# Fitting a Minibinder to a Bacterial Acetyltransferase

A surface that mixes hydrophobic side chains with arginines poses two chemical problems: a binder must cover the nonpolar groups while leaving the charges access to water or to polar partners. This site on a bacterial acetyltransferase presented both to a 72-residue helical binder. All structures and binding effects described here were computed, not measured.

Target sequence: MTHFVAAHNVVRKAMLGDAPSIADDATVQDTRFGRYNEVGSGCRLDDCSVDDYSYFDRLCDVAHTDVGKFANIASMVRINPGFHPMERPCQHHLLYRGSLYGHGPDDPDLFHWRALQRVRIGHDVWIGHGSLIMPGLRIGNGAVIGGGSVVTRDVPAYTIVAGNPARPIRRRFPQAVAEAIERVAWWDWSDEELRERRHELTDLRTLLRRAGASA

Starting binder: SEADAELVENLRFVMGVLFDEDDRDHPLYQAFERYMSLYDTGSAAAEAAKEELRRKFREDGLAGLVEGMFER

Below, residues numbered up to 72 belong to the binder, and those above 170 to the target. Each step was compared with the best design so far, and substitutions were carried forward only where stated.

## Step 1: L18W

L18, in helix 1, rested against target R209 and made a backbone hydrogen bond to R205. Introduced into the starting design, L18W produced a predicted loss in binding. The variant could not be placed reliably; tryptophan may have been too bulky here.

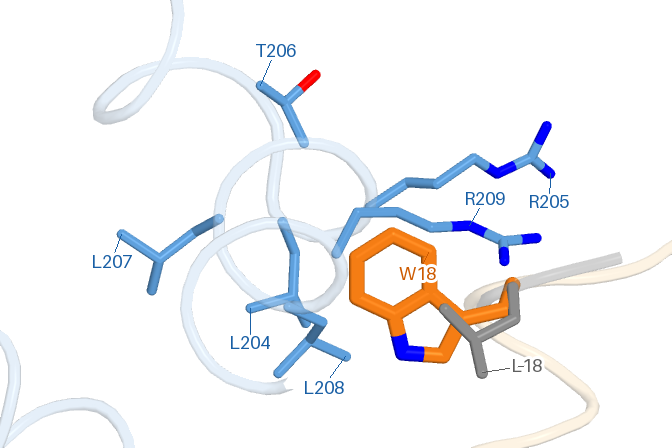
L18W laid onto the earlier pose, with the old side chain gray, the new one orange and target residues L204 to R209 blue. Here and below, any dashes link polar atoms that lie close in one sampled model; the text goes by what most predictions agree on, which may be fewer bonds.

## Step 2: G61N

Loop residue G61 shared a backbone hydrogen bond with target A213. Against the starting design, G61N was computed to be about equivalent. The bond persisted, presumably because it required no particular side chain.

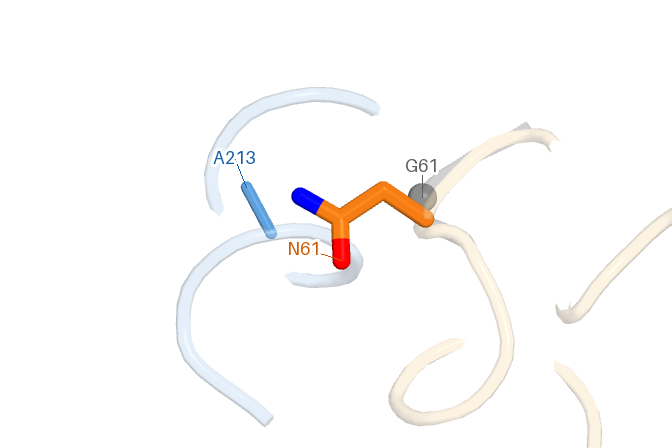
G61N beside target A213.

## Step 3: D60A+L65S

D60, in helix 3, formed a salt bridge with target R209, while L65, in helix 4, touched L208. For this binder, D60A+L65S was predicted to hinder binding. No dependable complex emerged. Losing the charge, the nonpolar contact or both could have been responsible.

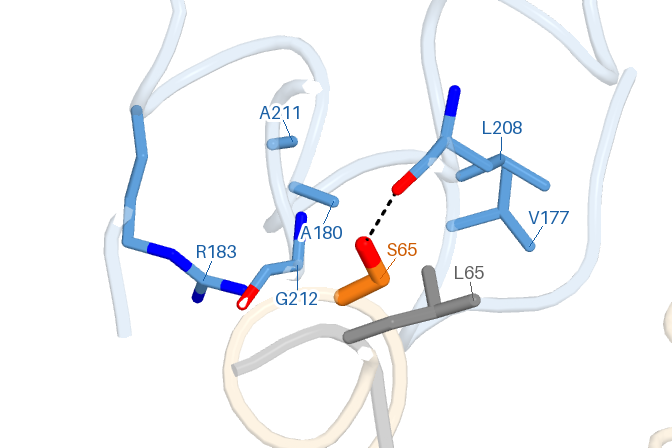
L65S near target V177, A180 and L208.

## Step 4: F13Y+G64P

F13, in helix 1, lay against target F173, P174, V177 and L204. In helix 4, the G64 backbone hydrogen-bonded to R183 and G212. Together, F13Y+G64P produced a loss in predicted binding. The pose was uncertain, but proline, being rigid and lacking an amide hydrogen, may have disrupted the backbone bonding.

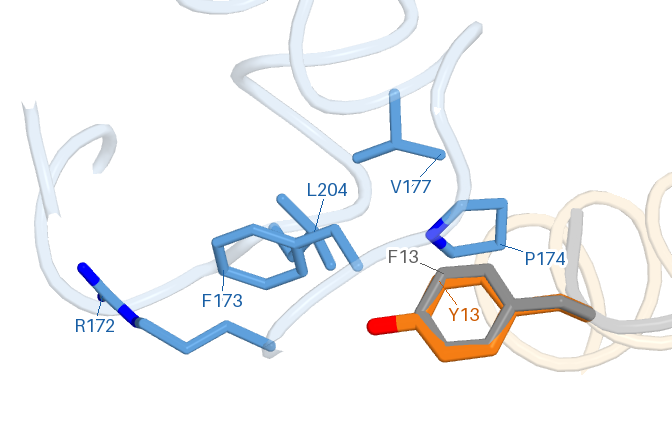
F13Y among target F173, P174, V177 and L204.

## Step 5: G64K

G64K replaced the same glycine, with its bonds to target R183 and G212. The variant was computed to bind about as well as the start. K64 kept the R183 bond and lay against G212, S214 and A215, perhaps offsetting the lost hydrogen bond to G212.

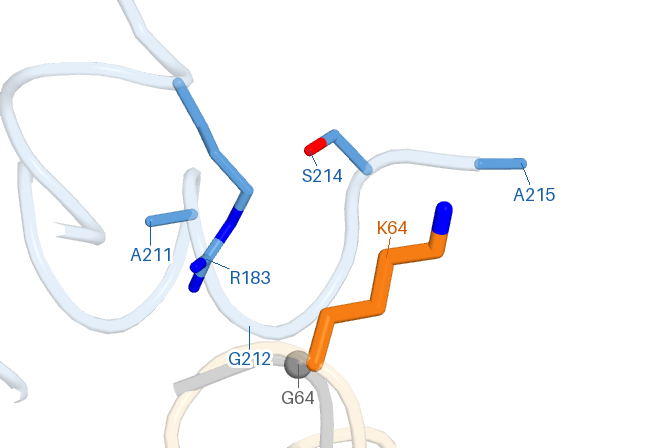
G64K near target R183, G212, S214 and A215.

## Step 6: V17I+L62W

V17, in helix 1, contacted target L204, R205 and L208, and loop residue L62 touched R209. V17I+L62W was predicted to hinder binding. No trustworthy pose resulted, though either larger side chain might have crowded the target helix.

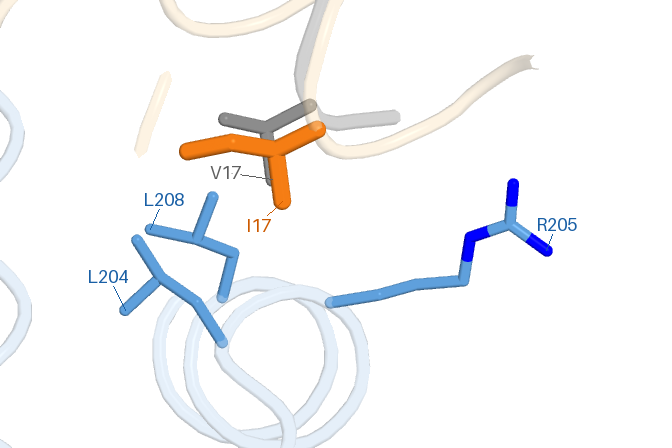
V17I beside target L204, R205 and L208.

## Step 7: N10S

N10, in helix 1, only grazed target P174. Introduced into the starting design, N10S produced a large predicted gain and was carried forward. S10 merely brushed P174 and A176, but binder E9 gained a salt bridge with R171, and binder A63 a backbone hydrogen bond with G212. The smaller side chain may have let the whole binder settle more favorably.

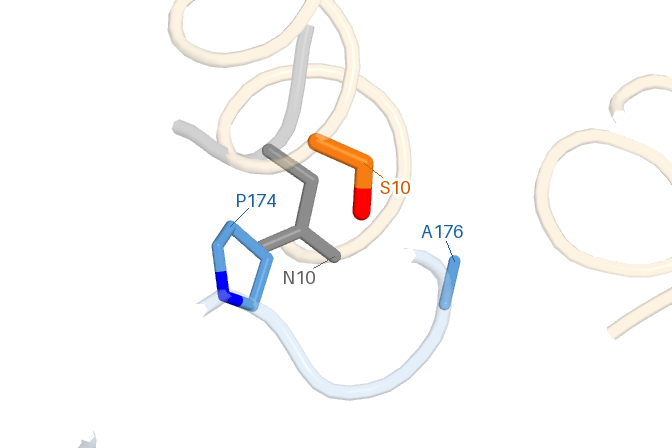
N10S near target P174 and A176.

## Step 8: D60W+L62K+M69V

D60 and L62 both engaged target R209, while M69, in helix 4, lightly touched A176. Against the best design so far, D60W+L62K+M69V was computed to be far worse. The binder's placement became uncertain. Removing an acid and adding a lysine near an arginine plausibly turned attraction into repulsion.

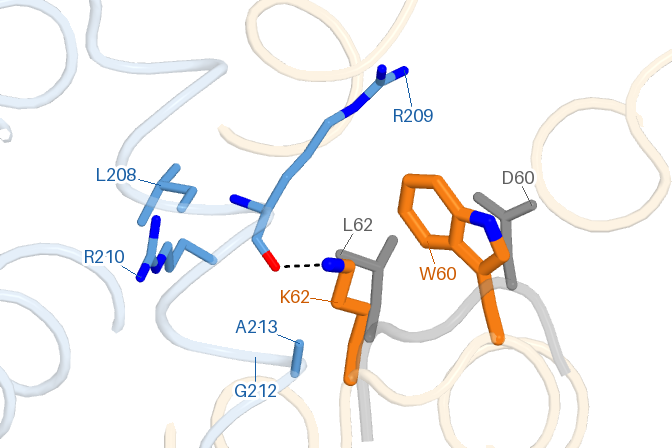
L62K and D60W near target L208, R209 and R210.

## Step 9: D4L+F13Y+G68I

D4, in helix 1, had no lasting target contact, F13 covered the patch around F173, and G68, in helix 4, grazed A176. For this binder, D4L+F13Y+G68I was predicted to help binding, and all three were kept.

I68 spread across target A176, E179, A180 and R183, Y13 retained the phenylalanine's partners, and L4 remained unengaged. Binder E6 gained contacts with Q175, and E9 with P174, while L62 lost R209 and G64 lost its R183 bond. Filling the space beside glycine was a plausible source of the gain, although no substitution was isolated. The tolerance of Y13 here suggested that proline had been the difficulty in step 4.

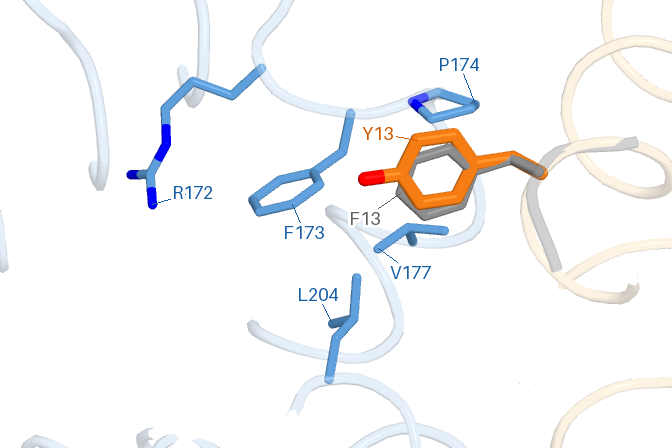
F13Y with target F173, P174, V177 and L204.

## Step 10: Y13G+L18S+M69W

Y13 covered the target's hydrophobic patch, L18 met R209, and M69 touched A176. Introduced into the best design so far, Y13G+L18S+M69W produced a large predicted loss. No reliable pose remained, possibly because helix 1 had lost so much nonpolar surface, though the tryptophan could also have interfered.

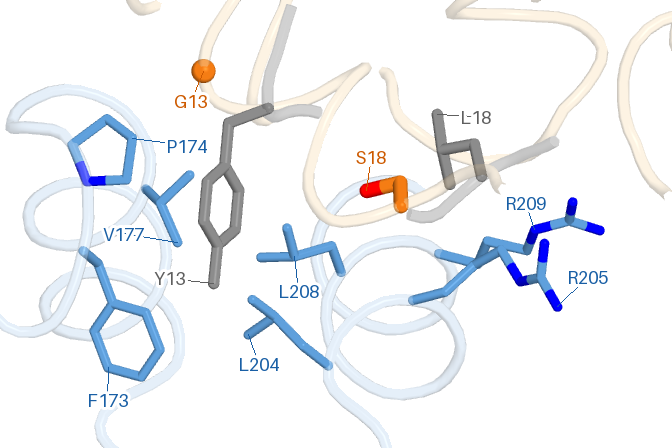
Y13G and L18S near target F173, L204, R205 and R209.

## Step 11: R72E

The terminal R72 touched target Q175 and formed a salt bridge with E179. Against the best design so far, R72E was computed to be roughly equivalent. E72 held no stable contact, suggesting that this salt bridge had contributed little.

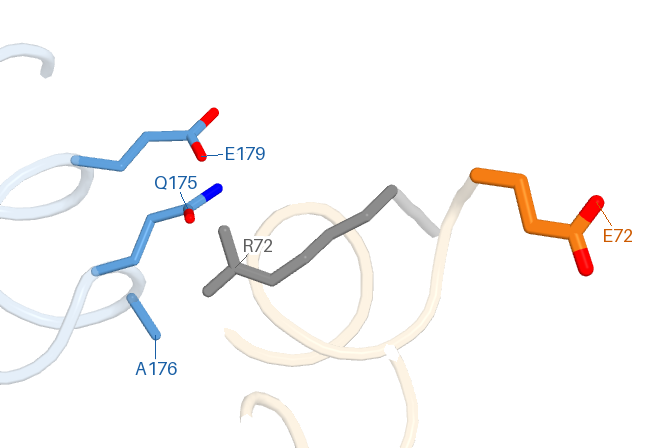
R72E near target Q175, A176 and E179.

## Step 12: D23E+R72Q

Loop residue D23 had no persistent partner, while R72 still met target Q175 and E179. D23E+R72Q was predicted to help binding and was carried forward. E23 formed a salt bridge with R205, Q72 made no lasting contact, and binder L62 regained R209. Glutamate's extra methylene probably brought its charge within reach, although neither substitution was tested alone.

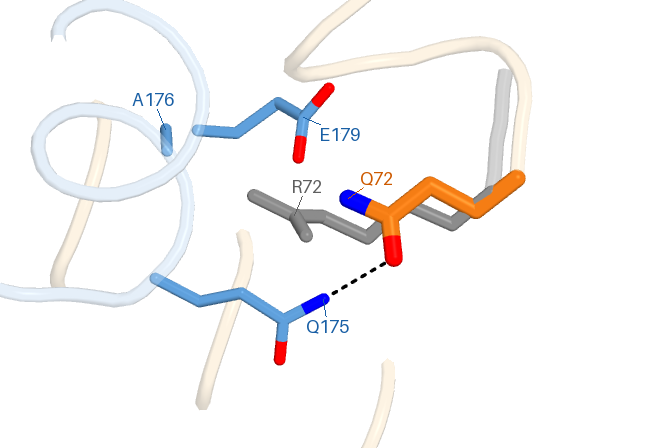
R72Q near target Q175, A176 and E179.

## Step 13: F19I+A63E+Q72R

Loop residue F19 brushed target R205 and R209, A63 in helix 4 bonded to the G212 backbone, and Q72 was unengaged. Introducing F19I+A63E+Q72R produced a predicted loss in binding. E63 kept the bond and touched A215, but neither I19 nor R72 held the target, and binder V14 lost contact with L208. The phenylalanine may have helped to position helix 1.

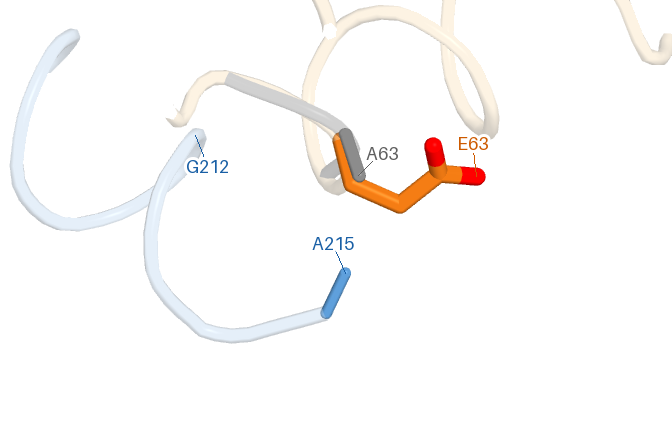
A63E beside target G212 and A215.

## Step 14: E6N+V17D+G64H

E6, in helix 1, engaged target R171 and Q175, V17 lay against L204, R205 and L208, and G64 bonded to G212. Against the best design so far, E6N+V17D+G64H was computed to be far worse.

N6 lost the R171 salt bridge, D17 and V14 lost L208, and L62 and A63 lost G212. New hydrogen bonds from D17 to R205 and from H64 to L208 apparently could not compensate. Placing a carboxylate beside leucines was one likely cost.

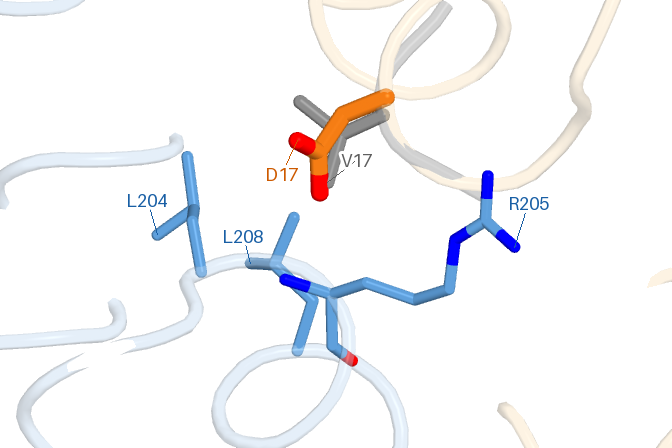
V17D beside target L204, R205 and L208.

## Step 15: L65V

L65 now rested on target G212. For this binder, L65V was predicted to hinder binding severely. V65 only skimmed L208 and G212. Binder G61 regained its A213 bond, but V14 lost L208, L62 lost G212, and E67 lost a salt bridge with R183. Shorter, β-branched valine probably could not support the packing around helix 4.

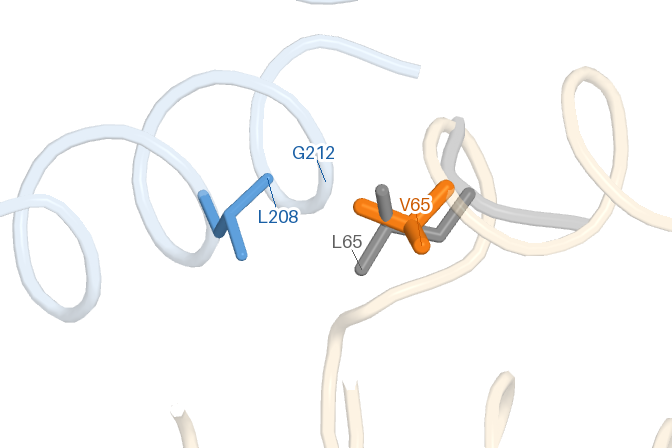
L65V near target L208 and G212.

## Step 16: F19I+E23K+L62Y

F19 grazed target R205 and R209, E23 paired with R205, and L62 contacted R209 and G212. Introduced together, F19I+E23K+L62Y produced a predicted loss. Y62 added a hydrogen bond to R209, but I19 and K23 were unengaged, and V14 and L18 lost their contacts. Charge reversal near R205 was a likely factor, as was F19I, which had also accompanied the loss of V14's contact in step 13.

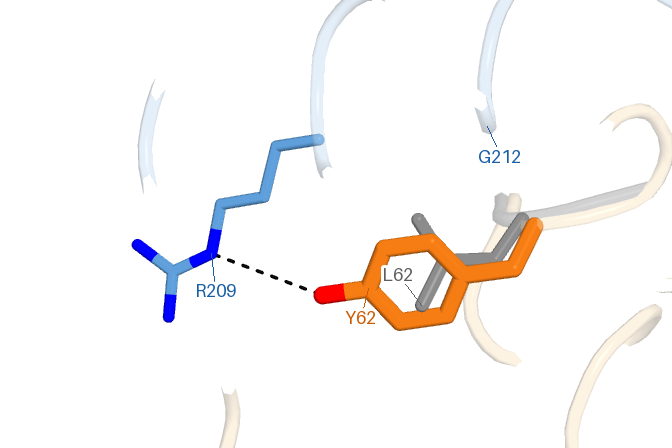
L62Y beside target R209 and G212.

## Step 17: Y13R+L18E

Y13 lay on target F173, P174, V177 and L204, while L18 engaged R205 and R209. Against the best design so far, Y13R+L18E was computed to be far worse. No convincing complex was found. Burying charges where uncharged side chains had fitted was probably too costly.

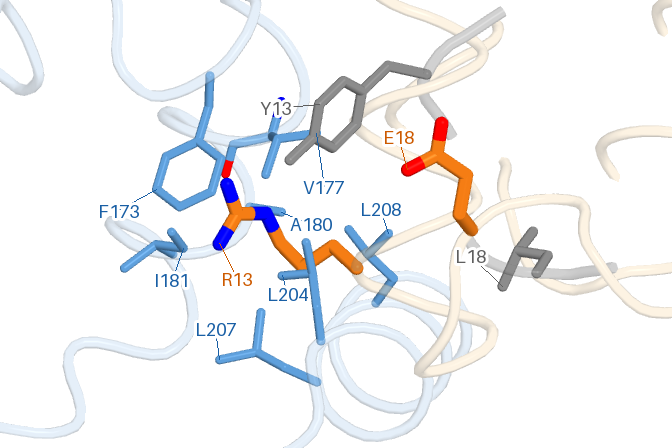
Y13R and L18E laid onto the earlier pose, near target F173, V177, L204 and L208.

## Step 18: E6D+E9N+V17M

E6 and E9 both paired with target R171, and V17 contacted L204, R205 and L208. E6D+E9N+V17M was predicted to hinder binding greatly. D6 had no stable partner and N9 only brushed P174, whereas M17 preserved most of valine's contacts. Losing the salt bridges to R171 seemed the likeliest cause.

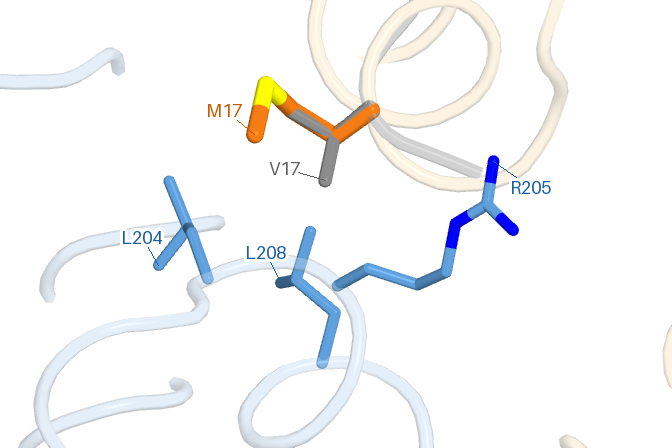
V17M beside target L204, R205 and L208.

## What this target wants from a binder

The best design overall came from step 12. It carried D4L+N10S+F13Y+D23E+G68I+R72Q and was predicted to bind far better than the start, with a confidently modelled interface.

Final binder: SEALAELVESLRYVMGVLFDEDERDHPLYQAFERYMSLYDTGSAAAEAAKEELRRKFREDGLAGLVEIMFEQ

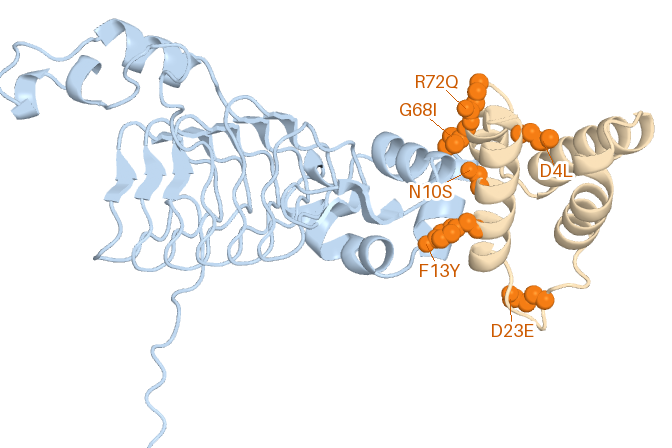
The final complex, with the target pale blue, the binder pale orange and side chains that differ from the start as orange spheres.

The predictions favored a hydrophobic center: an aromatic ring at binder position 13 against target F173, P174, V177 and L204, with aliphatic side chains at 14, 17 and 18 along L204 to R209. On helix 4, they favored leucine at 65 and, as part of a combination, isoleucine at 68 over A176 and A180. The clearest individual preferences were for small serine over asparagine at 10 and for leucine over valine at 65.

Around that center, the favored design met the target's arginines with acids: E6 and E9 for R171, D20 and E23 for R205, D60 for R209, and E67 for R183. The binder backbone at 63 and 64 bonded to target G212.

The predictions disfavored variants with charges at 13, 17 or 18, tryptophan at 18 or 62, proline at 64, or shortened, neutralized or reversed acids facing the arginines. Most of these substitutions came in combinations, so their individual costs remained inferences.